A phenylalanine on one of the target's helices stands out among the leucines, valine and acidic side chains of this binding site. The target is an XRE-family helix-turn-helix domain from a DNA-binding transcriptional regulator of Lactobacillales, and the binder is a nanobody. All structures and effects on binding described here come from computational prediction, not from experiments.

Target sequence: MKNKVRGYRTMGGYNQKQLADILEITPQSLSAKENGRRSFNDFEKVLLLDLFKEIEPELTIDKLFFDQEVSKS

Starting nanobody: DVQLVESGGGLVQPGGSLRLSCAYSGSGFRILIIDWYRQAPGKERELVAGIIISEFSSADSTNYADSVKGRFTISRDSAKNTVYLQMNSLKPEDTAVYYCNAKALRNRVGYKYWGQGTQVTVSS

In silico complex, binder last:
């Protein structure tokens, strides 16, 4: 399932090491999750949503973790 | 820096209840997570319960160690910057020092802070 975590991480000014440290995972694991090779767990999803709502207060789980835009690939 | 002050510990009989409080503060930090840990004599410190401090949604996400599920409830009062651990149906095995722990954010960097702990003793 495609997600927008990399996009929001970049907008927030986080590099992968910083966000990985916050989630308590390795940067390699974060990269795999951002690329859709591994899934974020429920705890990670809630934390990321709350963190990224600072950028976009109306952000939802569906928008962040599911592709609802017309530009699906 | 972040400061954490635990309170509410004490001596209680098996089957009894206690409510622990963790007052948190930290100018310049965003508190992301408050966890309760406990450490019994001769044992390693272990996670008991955790709560995500949600600044932008009305619901908090919580998690519990299997050994306390159904007996302990973590909650918070955001107006008082305080997290609570309601401990019901207490057993002698719950005897430990209980520590509040915070994961906090400043300038995109995460930090961990510990309180000094509060003693809980469950004894006949």
């Amino acid at each position: 399932m495609k997600n927008k975590v990399r996009g929001y991480r970049t907008m927030g000014g986080y590099n992968q090491k910083q966000l990985a440290d916050i989630l308590e995972i390795t940067p390699q694991s974060l990269s795999a999750k951002e690329n859709g090779r591994r899934s974020f767990n429920d705890f990670e999803k809630v934390l990321l949503l709350d963190l990224f709502k600072e950028i976009e207060p109306e952000l939802t789980i569906d928008k962040l973790f599911f592709d609802q835009e017309v530009s699906k690939s | 820096d972040v400061q954490l002050v635990e309170s509410g510990g004490g001596l209680v009989q098996p089957g009894g209840s206690l409510r622990l409080s963790c007052a948190y503060s930290g100018s310049g930090f965003r508190i992301l997570i408050i966890d309760w840990y406990r450490q019994a004599p001769g044992k390693e410190r272990e996670l008991v319960a955790g709560i995500i401090i949600s600044e932008f949604s009305s619901a908090d996400s919580t998690n519990y160690a299997d050994s306390v599920k159904g007996r302990f409830t973590i909650s918070r009062d955001s107006a008082k910057n305080t997290v609570y651990l309601q401990m019901n149906s207490l057993k002698p095995e719950d005897t430990a020092v209980y520590y509040c722990n915070a994961k906090a954010l400043r300038n995109r960097v995460g930090y961990k802070y510990w309180g000094q702990g509060t003693q809980v003793t469950v004894s006949s």

Residues are numbered sequentially along each chain, without an antibody numbering scheme. Every mutation is in the nanobody, and each mutant is made from, and compared with, the best design so far.

Isoleucine 33 in CDR1 rests against the target's Phe43. What happens on changing isoleucine 33 to leucine?

Result: Predicted binding is essentially unchanged, and isoleucine stays. Leu33 touches the target's Leu47 instead, while the nanobody's Lys103 gains contact with target Ile22. Trading one hydrophobic partner for another probably gains little.

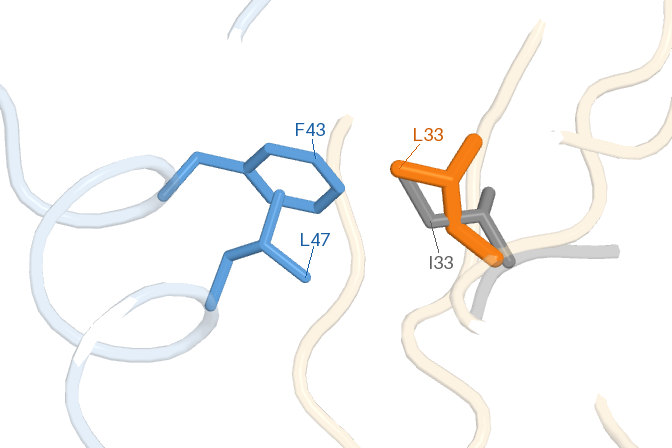
Isoleucine 33 to leucine beside Phe43 and Leu47, with the old side chain gray, the new one orange and target residues blue. Dashes in these pictures mark polar contacts in a single prediction; the discussion ignores those that don't recur across predictions.

Arginine 108 in CDR3 hydrogen-bonds to the target's backbone at Gly12 and Gly13 and lies against Gly13 and Tyr14. How does arginine 108 to serine fare?

Result: The mutant is far inferior by the score. No reliable binding arrangement emerges, so its contacts cannot be read. Serine may be too small and polar to cover Tyr14.

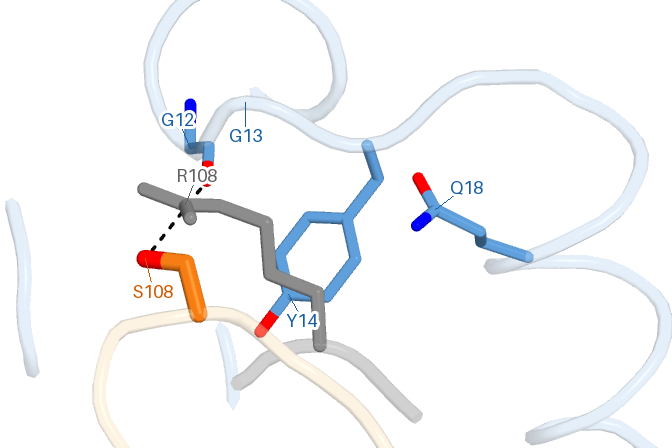
Arginine 108 to serine, with target Gly12, Gly13, Tyr14 and Gln18.

At the same position, what does reversing the charge, arginine 108 to glutamate, do?

Result: It is predicted to weaken binding greatly. Again the placement is uncertain. A carboxylate cannot donate hydrogen bonds to backbone carbonyls and may be unwelcome near this acidic site.

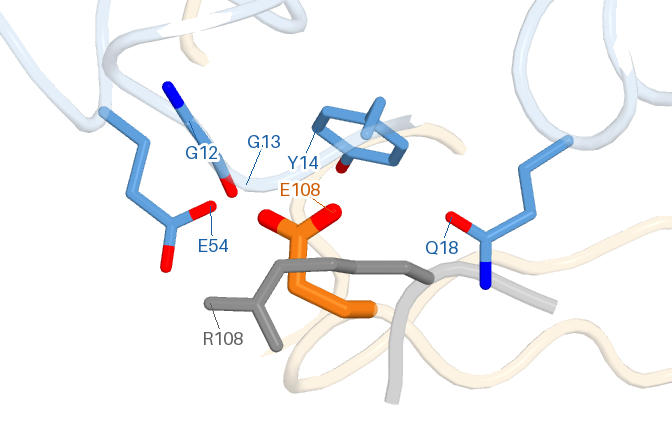
Arginine 108 to glutamate, overlaid on the earlier pose, with target Gly12, Gly13, Tyr14, Gln18 and Glu54.

Serine 54 in CDR2 hydrogen-bonds to the target's Asp50. What follows from serine 54 to glycine?

Result: The score hardly moves, and serine is retained. Gly54 only grazes Asp50, and the nanobody's Phe56 stops packing against it. The backbone of nearby Ser57 now hydrogen-bonds to Asp50, which may compensate.

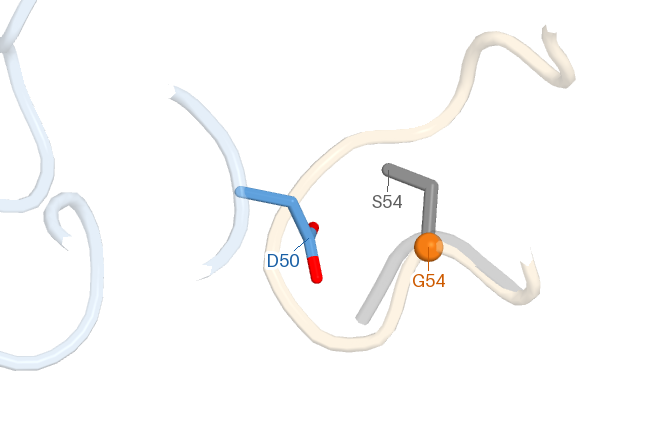
Serine 54 to glycine, with target Asp50.

Asparagine 107 in CDR3 just brushes the target's Gln18. Does asparagine 107 to aspartate change anything?

Result: The two designs are about level by the score, so asparagine remains. Asp107 has no lasting contact with the target, suggesting that this position is peripheral.

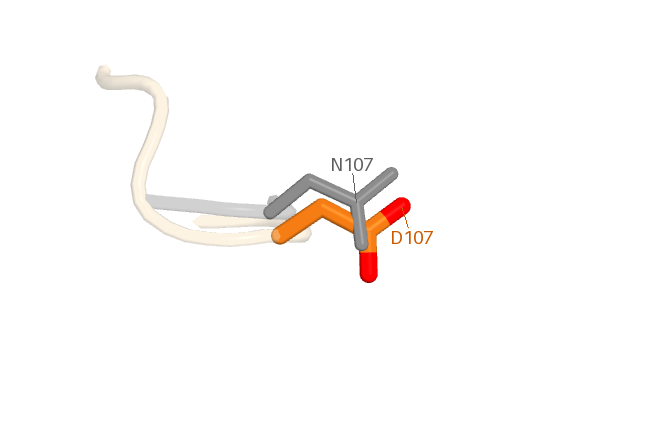
Asparagine 107 to aspartate, with no target residue close enough to draw.

Arginine 30 in CDR1 forms salt bridges with the target's Asp50 and Glu54, and also packs against Asp50 and hydrogen-bonds to its backbone. What is the effect of arginine 30 to serine?

Result: The mutation is predicted to weaken binding. Ser30 keeps no steady hold on the target, presumably lacking both the reach and the charge to engage the acidic pair.

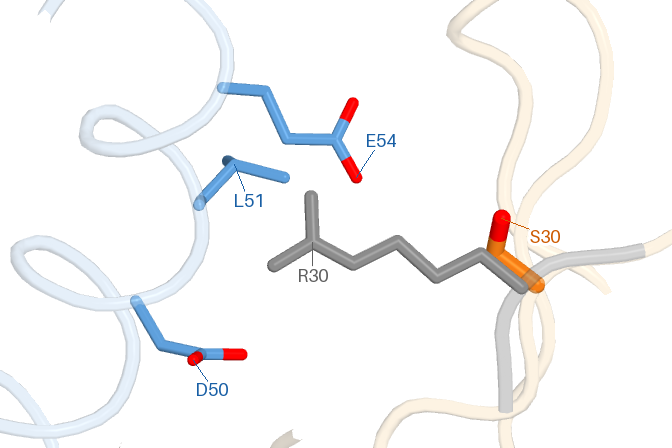
Arginine 30 to serine, with target Asp50, Leu51 and Glu54.

Back at the CDR2 residue that hydrogen-bonds to target Asp50, how does serine 54 to proline compare?

Result: This mutant is superior by the score and becomes the best design so far. Pro54 itself scarcely meets Asp50. However, the nanobody's Ser57 gains a backbone hydrogen bond to Asp50 and contact with target Lys53, and its framework Ser61 reaches target Phe43. Glycine produced that hydrogen bond too, so proline's advantage may lie in stiffening the loop in a useful shape.

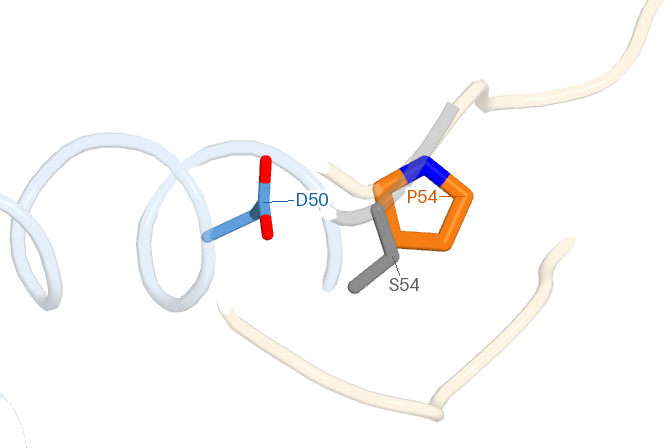
Serine 54 to proline, with target Asp50.

Isoleucine 52 in CDR2 nestles against the target's Phe43, Val46 and Leu47. What comes of isoleucine 52 to arginine?

Result: Binding is predicted to weaken sharply. Arg52 retains only Phe43, and the nanobody's Leu32 and Ser61 lose their contacts with Leu47 and Phe43, respectively. A long, charged side chain probably disrupts this hydrophobic patch.

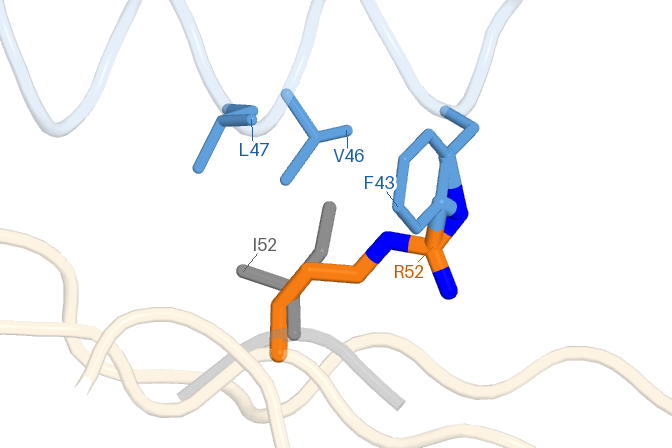
Isoleucine 52 to arginine, with target Phe43, Val46 and Leu47.

Leucine 32 in CDR1 leans on the target's Leu47. Where does leucine 32 to serine leave the design?

Result: It is inferior by the score. Ser32 barely reaches Leu47. The nanobody's Ile33 picks up that contact, but apparently cannot replace the lost nonpolar surface.

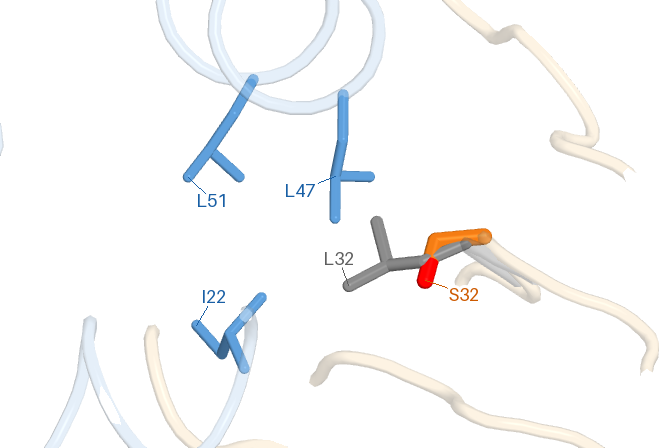
Leucine 32 to serine, with target Ile22, Leu47 and Leu51.

Against the target's Phe43, Val46 and Leu47, how does an uncharged replacement, isoleucine 52 to glutamine, perform?

Result: The mutant is markedly inferior by the score. Gln52 touches only Val46. Charge is therefore unlikely to be the whole problem here, since a flexible, neutral amide also fits poorly.

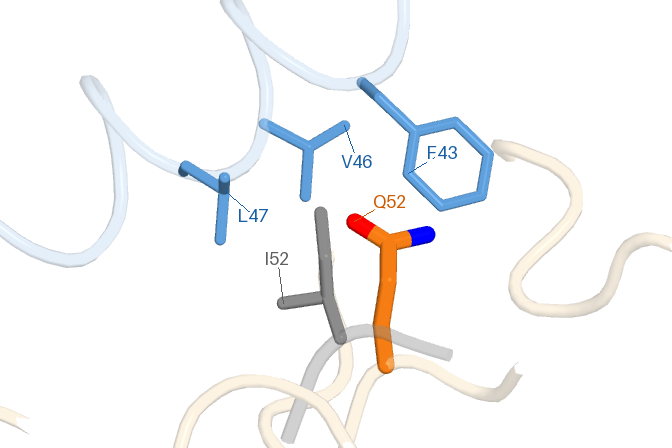
Isoleucine 52 to glutamine, with target Phe43, Val46 and Leu47.

Arginine 30 still pairs with the target's Asp50 and Glu54 and bonds to the Asp50 backbone, and it now lies against Leu51. What about arginine 30 to threonine?

Result: This is predicted to weaken binding substantially. Thr30 makes no persistent contact, and the nanobody's Ser61 loses target Phe43. As with serine, a short hydroxyl side chain seems unable to stand in for the salt bridges.

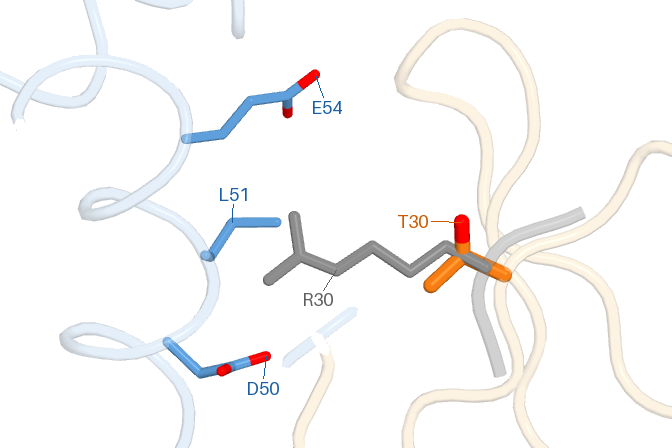
Arginine 30 to threonine, with target Asp50, Leu51 and Glu54.

Isoleucine 33 still packs against the target's Phe43. What does isoleucine 33 to tryptophan bring?

Result: The mutation is predicted to strengthen binding and is carried forward with Pro54. Trp33 keeps Phe43 and adds the target's Ile22, Glu24 and Leu47. Its broad ring likely spans a surface that isoleucine and leucine cover only in part.

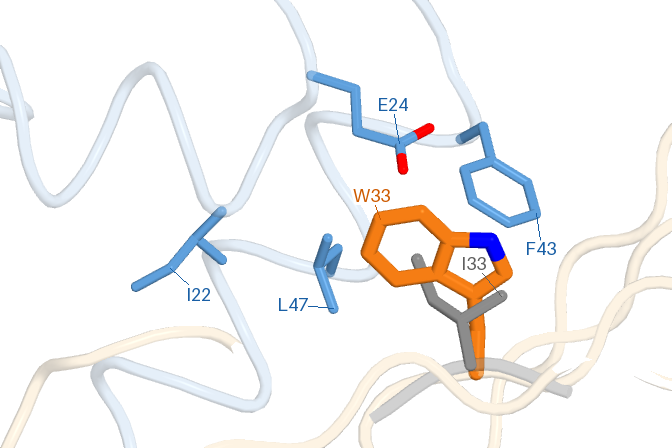
Isoleucine 33 to tryptophan, with target Ile22, Glu24, Phe43 and Leu47.

Isoleucine 52 faces the same target Phe43, along with Val46 and Leu47. How does isoleucine 52 to phenylalanine turn out?

Result: By the score, it is greatly inferior. Phe52 keeps Val46 and Leu47 but loses Phe43. The nanobody's Glu55 and Phe56 lose their backbone hydrogen bonds to target Asp50, and Trp33 leaves target Ile22. New contacts, from Pro54 to Asp50 and from Lys103 to target Asp21 and Ile22, do not make up for this. The ring is probably too bulky and displaces CDR2.

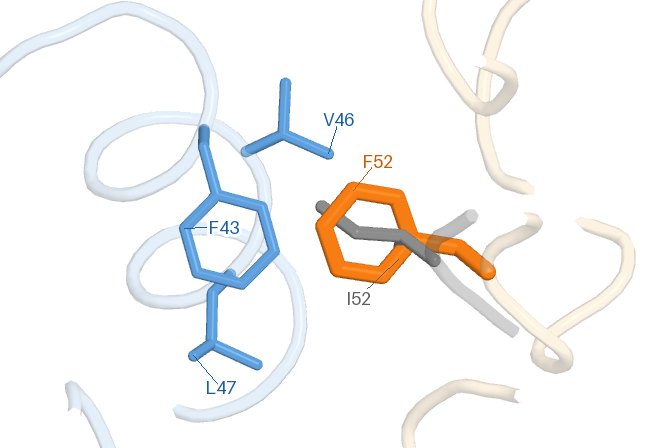
Isoleucine 52 to phenylalanine, with target Phe43, Val46 and Leu47.

Lysine 112 in CDR3 packs against the target's Glu24 and forms a salt bridge with it. Does lysine 112 to arginine make a difference?

Result: It is predicted to strengthen binding, and joins Trp33 and Pro54 in the best design so far. Arg112 keeps the salt bridge without the packing. The nanobody's Lys103 gains a hydrogen bond to the backbone of target Asp21 and takes over contact with Ile22 from Trp33. Arginine may pair better with the carboxylate, though the contacts alone do not settle the reason.

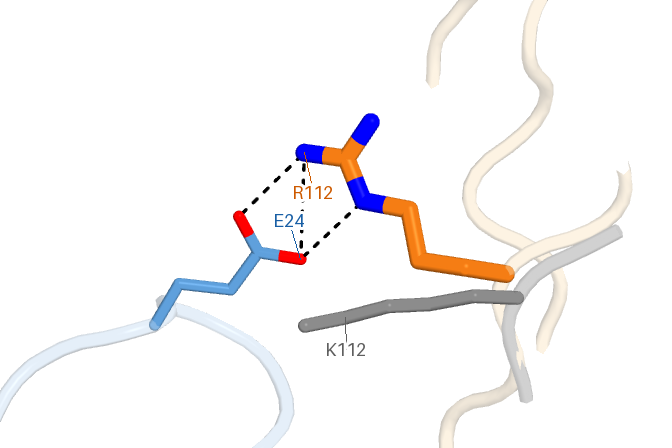
Lysine 112 to arginine, with target Glu24.

Arginine 108 now hydrogen-bonds to the target's Gly13 backbone and rests on Gly13 and Tyr14. What happens with arginine 108 to valine?

Result: Predicted binding stays about the same, and arginine is kept. Val108 gives up Gly13 but packs against the target's Tyr14 and Gln18. Nonpolar contact with Tyr14 may thus matter more than positive charge, although serine and glutamate were tried in an earlier design.

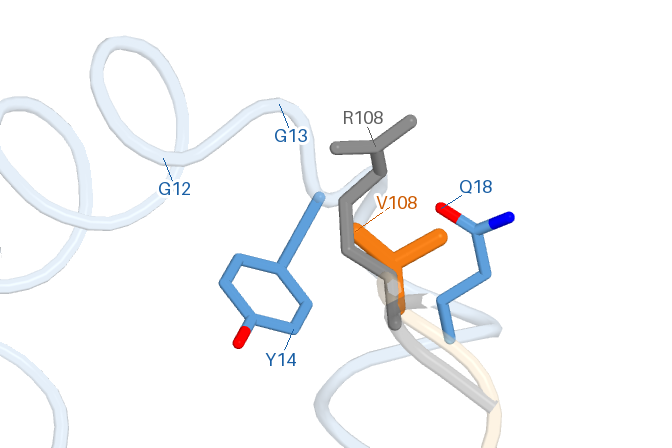
Arginine 108 to valine, with target Gly12, Gly13, Tyr14 and Gln18.

Isoleucine 52 remains against the target's Phe43, Val46 and Leu47. What is the effect of isoleucine 52 to valine?

Result: The score is comparable, so isoleucine stays. Val52 preserves the same contacts, and the nanobody's Ala59 gains one with Val46. Compact, branched hydrocarbon appears to be what fits here.

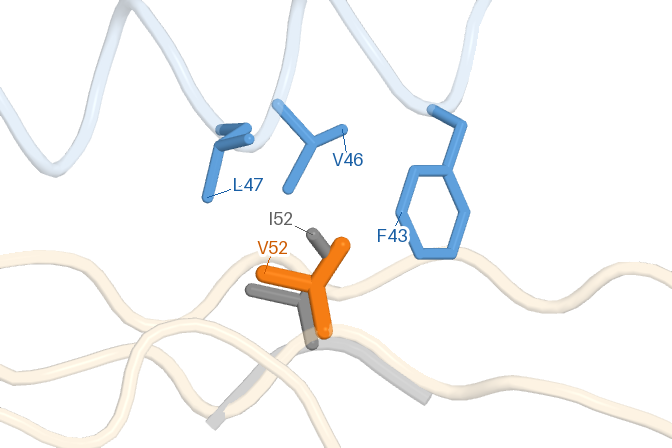
Isoleucine 52 to valine, with target Phe43, Val46 and Leu47.

The best design overall combines serine 54 to proline, isoleucine 33 to tryptophan and lysine 112 to arginine. It is far superior to the start by the score, and its interface is predicted with confidence.

Final nanobody: DVQLVESGGGLVQPGGSLRLSCAYSGSGFRILWIDWYRQAPGKERELVAGIIIPEFSSADSTNYADSVKGRFTISRDSAKNTVYLQMNSLKPEDTAVYYCNAKALRNRVGYRYWGQGTQVTVSS

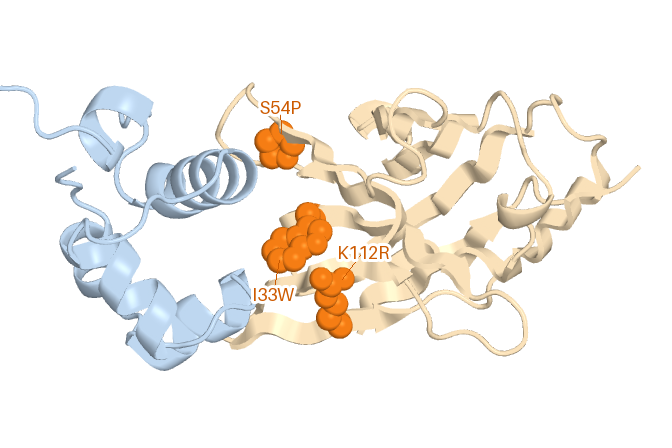
The final complex, with the target pale blue, the nanobody pale orange and the mutated side chains as orange spheres.

The predictions favor a binder that covers the target's hydrophobic Phe43, Val46 and Leu47 with well-fitted side chains: isoleucine or valine at nanobody position 52, leucine at 32 and tryptophan at 33. Around that patch they favor positive charge, with Arg30 meeting the target's Asp50 and Glu54, and Arg112, alongside Lys103, meeting its Glu24. Proline at 54 suits a CDR2 loop whose backbone hydrogen-bonds to Asp50, while arginine or valine at 108 can cover the target's Tyr14. They disfavor long polar or bulky aromatic residues at 52, short polar ones at 30 and 32, and serine or glutamate at 108.